Scientist: The target is an HTH merR-type domain-containing protein from Actinomycetota.

Target sequence: MTAPRYVLARRPEMQLDVFARRCGLHPDMVRRLVALGLLACSRDAGGQPMFEPSALATVARIQRLRRGLGLNYAAIGLVLDLLDRIDELESASRRRRTSLWTSTS

Starting minibinder: DEEEEEEEEDGLRIEAAARTMSRRQIRRILRLAYRAYNRANSNIAALEEEGDESAATRRLLREFRKLRRRALRIIRRFQAALDALEEEEEED

Predicted starting complex, target first:
């Protein structure tokens, strides 16, 4: 059962150790993914990395690419940079077209 | 300058990655890089065909063209790595 997603339904961010355990990775590997730009995180007031639950799906995608393609993390990073950027630009292009159709000048 | 720095960084990353990759793995990354290149091309062509001269459209074209150039550089470098591996194996 999912309550409203405002305050009560928002899932808490996870500290590095908790997040790494849920991914099945060593915390140092999670730090490496962040350093390589493959995984985004926020920082708490003390500068410690914090991870949203959606980051679990990101790690799963990275691991599928690693296993399915046999690529190392550096090669995966290059591919993901290209694919993520093209996704971003295509989304911006769709929003531009929607804005043209729905704009009140 | 910024694009030249990106090109140098990508080149170093590709050289590092290629040292641990087989021909099959390089072919797989090339397929993905070509997909990005082809998607960028299609978007550029569509925007050019629209002929819209708004600032938003010009920004999108600039960004798609930048992405196309980066994808092509990545393709060229991995293709060179693949060619080098094939030459080494022919000597066996």
């Amino acid at each position: 059962m999912t309550a409203p997603r405002y305050v009560l339904a928002r899932r808490p961010e996870m500290q590095l150790d908790v997040f790494a355990r849920r991914c099945g990775l060593h915390p140092d590997m999670v730090r490496r993914l962040v350093a390589l730009g493959l995984l985004a995180c926020s920082r708490d007031a003390g500068g410690q990395p914090m991870f949203e639950p959606s980051a679990l799906a990101t790690v799963a995608r990275i691991q599928r690419l690693r296993r399915g393609l046999g690529l190392n993390y550096a090669a995966i990073g290059l591919v993901l940079d290209l694919l993520d950027r093209i996704d971003e630009l295509e989304s911006a292009s769709r929003r531009r077209r929607t804005s043209l159709w729905t704009s009140t000048s | 300058d910024e694009e030249e720095e990106e090109e140098e960084e990508d080149g170093l990353r590709i050289e590092a990655a290629a040292r641990t990759m087989s021909r099959r793995q390089i072919r797989r990354i090339l397929r993905l890089a070509y997909r990005a290149y082809n998607r960028a091309n299609s978007n550029i062509a569509a925007l050019e065909e629209e002929g819209d001269e708004s600032a938003a459209t010009r920004r999108l074209l600039r960004e798609f063209r930048k992405l196309r150039r980066r994808a092509l550089r990545i393709i060229r470098r991995f293709q060179a790595a693949l060619d080098a591996l094939e030459e080494e194996e022919e000597e066996d």

Colleague: Every structure and outcome here is computed, and no binding has been measured.

Scientist: The first step changes the binder's arginine 39 to asparagine and arginine 70 to histidine. What happens?

Colleague: Predicted affinity decreases. Arg39, on helix 2, forms salt bridges with target Asp87 and Glu90, while Arg70, on helix 3, pairs with target Asp81. Asn39 manages only a hydrogen bond to Glu90, and His70 rests against target Arg85 instead. These acidic patches probably prefer long, positive partners. The starting design stays the incumbent.

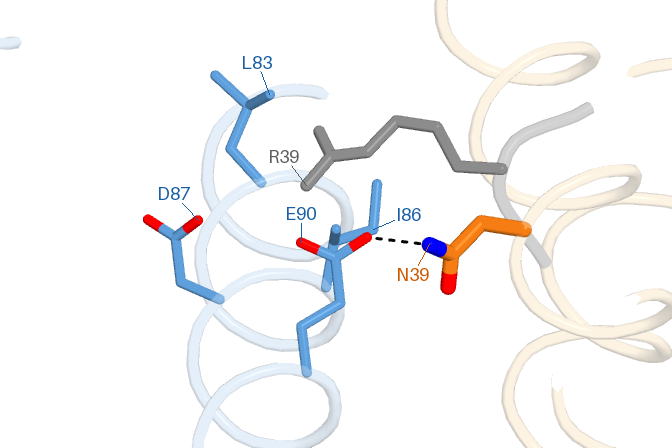
Arginine 39 to asparagine near target Ile86, Asp87 and Glu90, with the old side chain gray, the new one orange and target residues blue. In every panel, a dashed line is a polar contact in that particular model; the description keeps to bonds found in a majority of the models.

Scientist: What about alanine 17 to leucine, on helix 1, with alanine 81 to phenylalanine, on helix 3?

Colleague: That underperforms in silico and is dropped. Leu17 extends alanine's contact with target Ala75 to Ala74 and Leu78, while position 81 stays clear of the target. Binder Leu60 loses target Ala92, but the contacts offer no clear explanation.

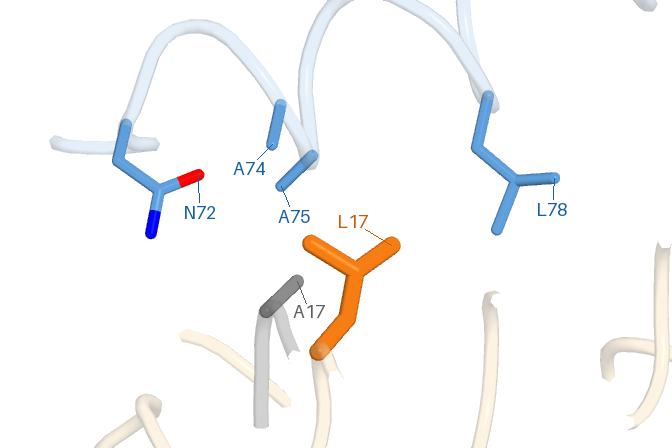
Alanine 17 to leucine beside target Ala74, Ala75 and Leu78.

Scientist: And threonine 20 to leucine with phenylalanine 64 to methionine?

Colleague: Predicted affinity is essentially unchanged, so the incumbent stays. On helix 1, Leu20 cannot make threonine's hydrogen bond to target Asn72. On helix 3, Met64 preserves the packing against target Ile86 and Leu89, though not Glu90, suggesting that a flexible hydrophobic chain can replace the ring.

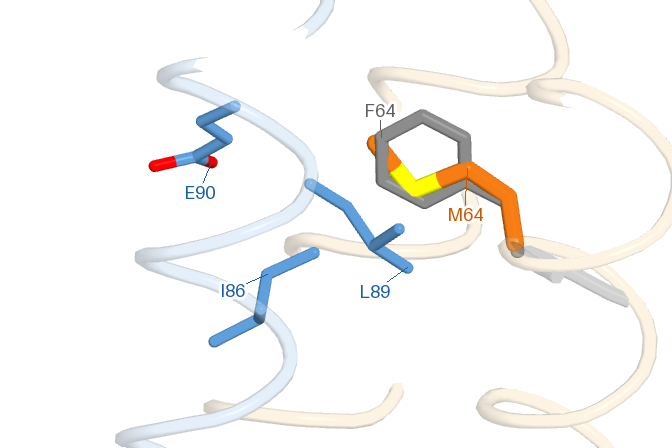
Phenylalanine 64 to methionine near target Ile86, Leu89 and Glu90.

Scientist: Next comes alanine 33 to phenylalanine with alanine 56 to glutamate.

Colleague: The modelled interface improves, and this becomes the incumbent. Ala33, on helix 2, only grazes target Leu82, whereas the ring reaches Leu78, Val79 and Leu82, plausibly filling a hydrophobic gap. Glu56, on helix 3, settles against target Arg96, which alanine hardly reaches. Either substitution could contribute.

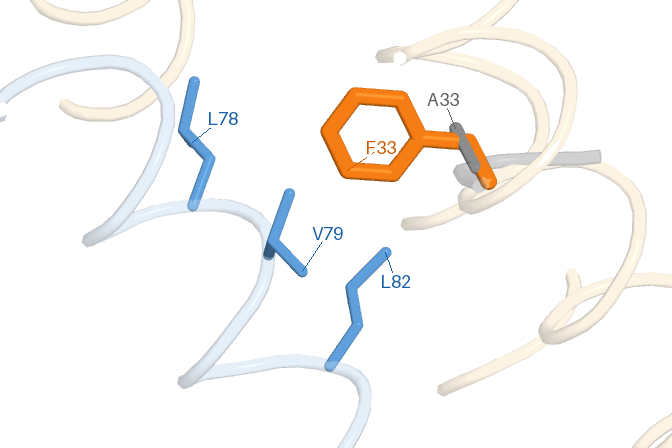
Alanine 33 to phenylalanine among target Leu78, Val79 and Leu82.

Scientist: How do glutamate 63 to tyrosine and phenylalanine 64 to lysine fare, both on helix 3?

Colleague: They are predicted to bind worse and are discarded. Tyr63 still touches target Leu89 but gives up the salt bridge to Arg85. Lys64 abandons phenylalanine's packing on target Ile86 and Leu89, a surface probably ill suited to a charge. The binder also shifts, pulling its Ala17 away from the target.

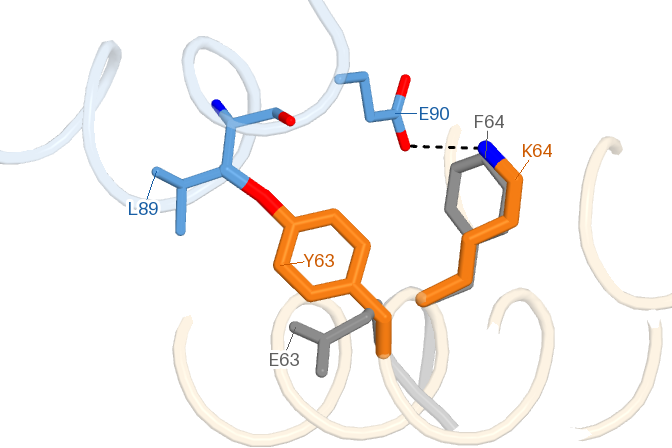
Phenylalanine 64 to lysine and glutamate 63 to tyrosine near target Leu89 and Glu90, with the old binder overlaid on the new pose.

Scientist: Suppose we change glutamate 50 to aspartate and phenylalanine 78 to leucine.

Colleague: The result is inferior by the score, so neither is kept. Glu50, on helix 2, bridges target Arg96 and Arg97, but the shorter aspartate reaches only Arg96. On helix 3, the leucine loses the ring's contact with target Leu78. Reach may matter at both positions.

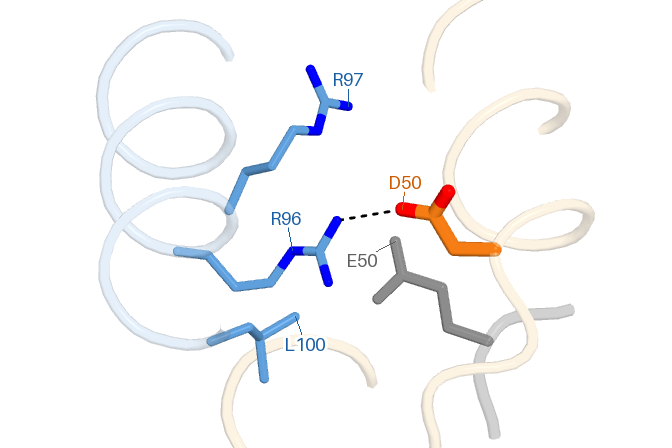
Glutamate 50 to aspartate near target Arg96 and Arg97.

Scientist: What follows from arginine 28 to glycine with leucine 67 to threonine?

Colleague: Predicted affinity increases, and both carry forward. Gly28, on helix 2, has almost none of arginine's contact with target Leu69. Thr67, on helix 3, keeps target Ile86 but lets go of Arg85. With contacts only lost, they do not explain the gain.

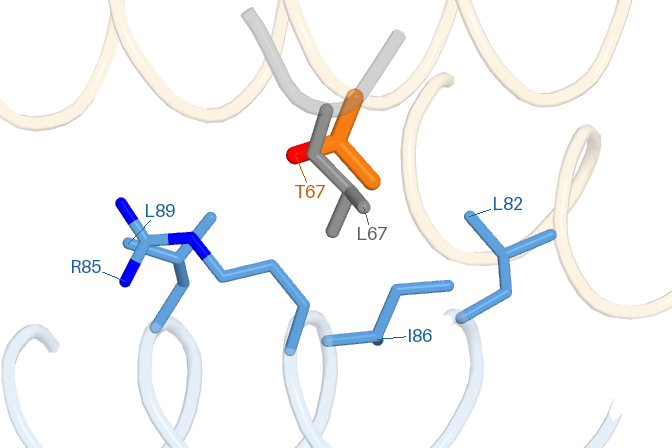
Leucine 67 to threonine near target Arg85 and Ile86.

Scientist: And glutamate 50 to tyrosine with phenylalanine 78 to isoleucine?

Colleague: The modelled interface deteriorates sharply, and the incumbent stands. Neutral Tyr50 forfeits the salt bridges to target Arg96 and Arg97, and binder Ile78 fails to hold target Leu78. This again suggests a need for an acid at 50, a large ring at 78, or both.

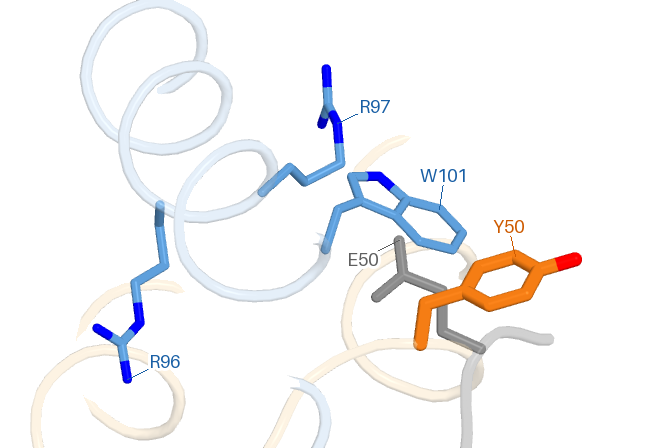
Glutamate 50 to tyrosine near target Arg96, Arg97 and Trp101.

Scientist: Now leucine 32 to isoleucine and isoleucine 74 to leucine.

Colleague: This outperforms the incumbent in silico and replaces it. Ile32, on helix 2, touches target Leu69 and Val79 just as leucine does. On helix 3, Leu74 reaches target Leu78, where isoleucine has no lasting contact. Both swaps move a branch point without changing size, so a better hydrophobic fit is a reasonable inference.

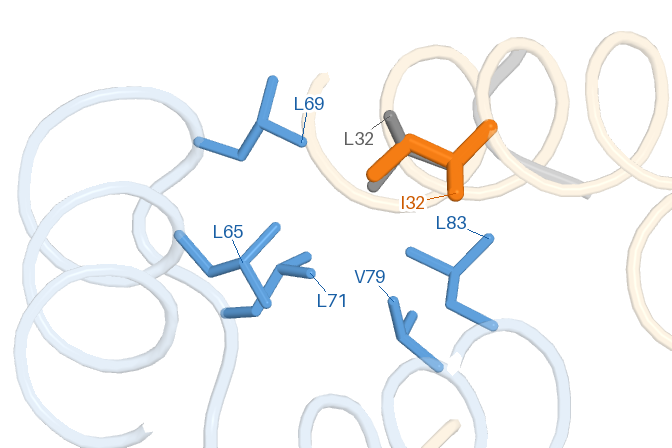
Leucine 32 to isoleucine near target Leu65, Leu69 and Val79.

Scientist: What about arginine 13 to asparagine with glutamine 25 to tyrosine?

Colleague: That pair is predicted to bind far worse and is set aside. Arg13, on helix 1, pairs with target Asp81, lies against Leu78 and hydrogen-bonds to the Gly77 backbone. Gln25, on helix 2, hydrogen-bonds to the backbone of target Gly70. Neither replacement holds any steady contact, and nearby packing loosens, so these polar residues may anchor this end.

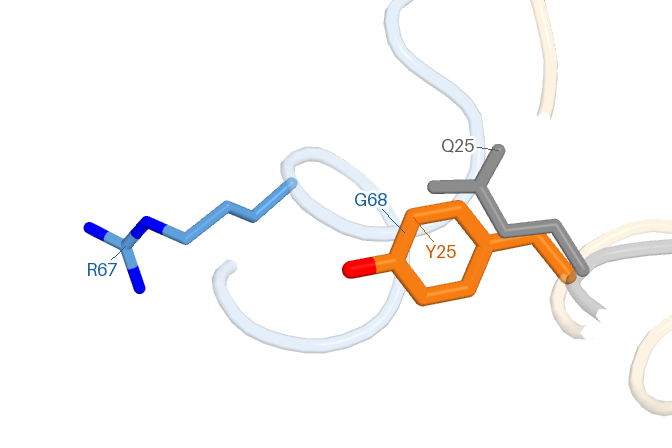
Glutamine 25 to tyrosine near target Arg67 and Gly68, with the old binder overlaid on the new pose.

Scientist: And arginine 13 to glutamate with isoleucine 32 to tryptophan?

Colleague: Predicted affinity decreases steeply, so both are dropped. Glu13 loses arginine's salt bridge and backbone hydrogen bond, and its charge may repel target Asp81. Trp32 keeps target Val79 and trades Leu69 for Leu65 and Leu83. Its bulk could be a burden, but the charge reversal might account for the whole loss.

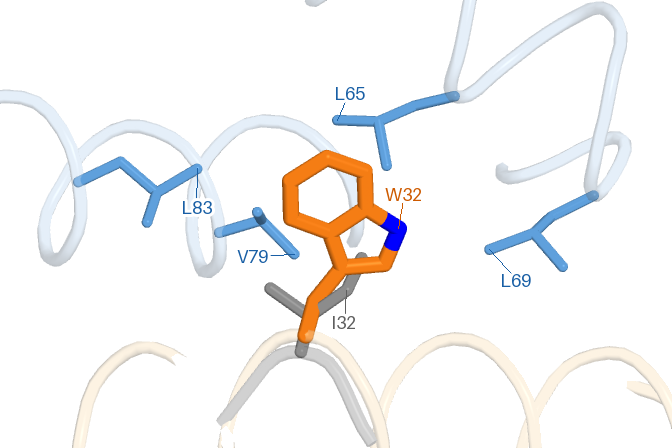
Isoleucine 32 to tryptophan among target Leu65, Leu69, Val79 and Leu83.

Scientist: How about isoleucine 32 to asparagine with phenylalanine 33 to leucine?

Colleague: It underperforms badly in silico and is not kept. Asn32 retains only target Val79, placing a polar amide on a greasy surface. Leu33 loses the ring's contact with Val79 and merely brushes target Leu82. Together they probably weaken the hydrophobic center of the interface.

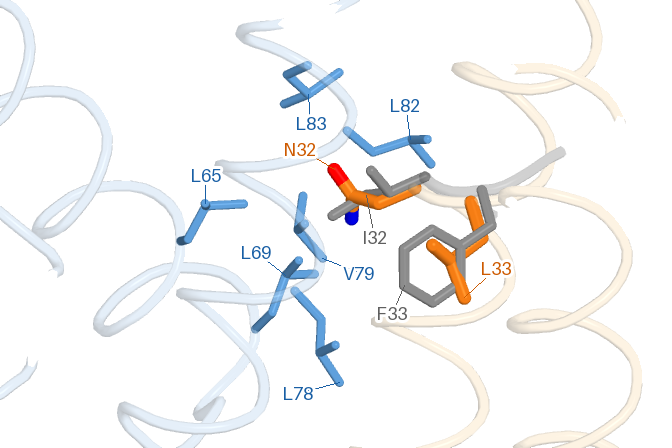
Isoleucine 32 to asparagine and phenylalanine 33 to leucine near target Leu69, Val79 and Leu82.

Scientist: Next is glutamine 25 to arginine with glutamate 63 to alanine.

Colleague: The modelled interface deteriorates, leaving the incumbent in place. Arg25 preserves glutamine's hydrogen bond to target Gly70. Ala63 still touches target Leu89 but cannot pair with Arg85. That lost salt bridge is the likelier cause, though neither substitution is tested alone.

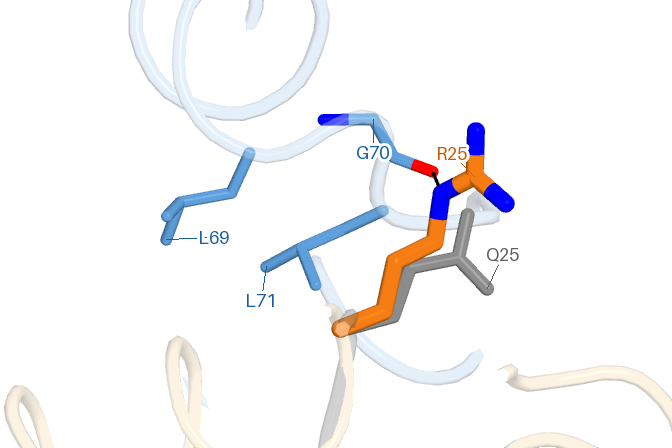
Glutamine 25 to arginine beside target Leu69, Gly70 and Leu71.

Scientist: What do glutamate 56 to alanine and threonine 57 to alanine do on helix 3?

Colleague: They are about level by the score, and the incumbent remains. Ala56 hardly reaches target Arg96, and Ala57 replaces a hydrogen bond to it with simple packing. Binder Glu50 and Asp52 still pair with that arginine, which may suffice. This hints that Phe33 mattered more than Glu56 when they arrived together.

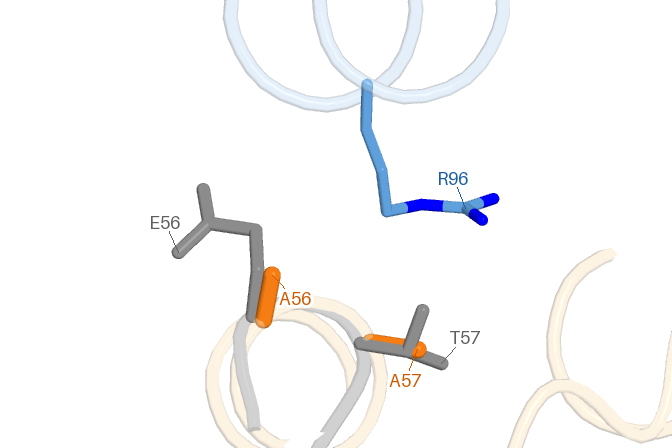
Glutamate 56 to alanine and threonine 57 to alanine beside target Arg96.

Scientist: And isoleucine 32 to arginine with phenylalanine 78 to glycine?

Colleague: The design is far inferior by the score and is discarded. Arg32 keeps target Val79, loses Leu69 and brings a charge to a hydrophobic patch. Gly78 removes the ring from target Leu78, and binder Leu74 loses that contact too. Glycine may also destabilize helix 3.

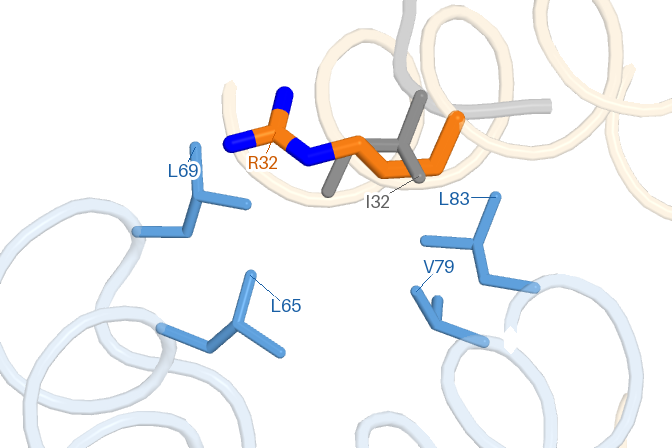
Isoleucine 32 to arginine among target Leu65, Leu69, Val79 and Leu83.

Scientist: What about isoleucine 32 to valine with arginine 39 to lysine?

Colleague: Predicted affinity holds about steady, so the incumbent is retained. Val32 keeps target Val79 but not Leu69. Lys39 keeps target Ile86 and the salt bridge to Glu90, but not Asp87. Preserving hydrophobicity at 32 and positive charge at 39 seems more important than preserving every contact.

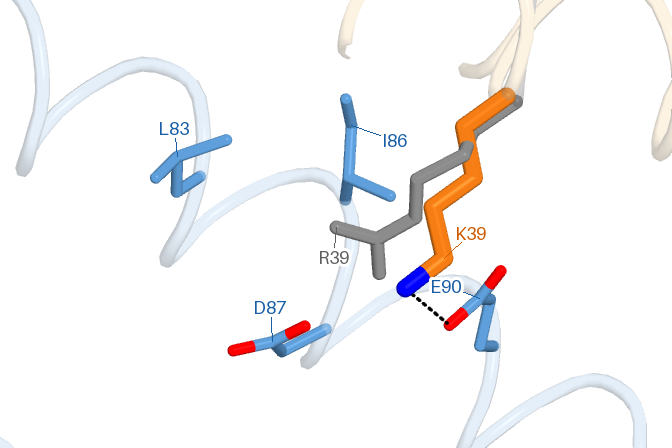
Arginine 39 to lysine near target Ile86, Asp87 and Glu90.

Scientist: Which design comes out best overall?

Colleague: The one carrying Gly28, Ile32, Phe33, Glu56, Thr67 and Leu74. It is predicted to bind far better than the start, with a confidently modelled interface.

Final sequence: DEEEEEEEEDGLRIEAAARTMSRRQIRGILRIFYRAYNRANSNIAALEEEGDESAETRRLLREFRKTRRRALRLIRRFQAALDALEEEEEED

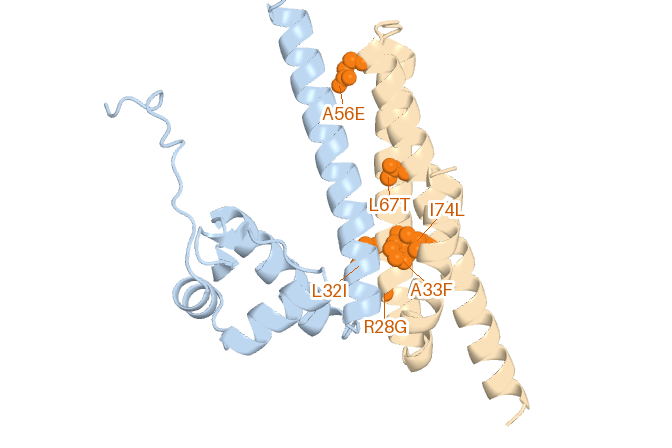
The final complex, with the target pale blue, the binder pale orange and the side chains that differ from the start as orange spheres.

Scientist: So what does this target want from a binder?

Colleague: The predictions favor a hydrophobic center flanked by matched charges, although paired substitutions leave individual credit uncertain. Target Leu69, Leu78, Val79 and Leu82 suit a branched aliphatic residue at binder position 32, phenylalanines at 33 and 78, and leucine at 74. Near target Leu89, binder position 64 accepts phenylalanine or methionine.

Around that center, they favor arginines at binder positions 13 and 70 facing target Asp81, and arginine or lysine at 39 facing Glu90. Binder glutamates at 50 and 63 complement target Arg96, Arg97 and Arg85, while a flexible hydrogen-bond donor at 25 meets the backbone of target Gly70.

They disfavor polar or charged side chains at binder positions 32 and 64, smaller ones at 33 and 78, and shortening, neutralizing or reversing those charged partners. Extra bulk that adds contacts, as at binder positions 17 and 32, is no guarantee of a better predicted fit.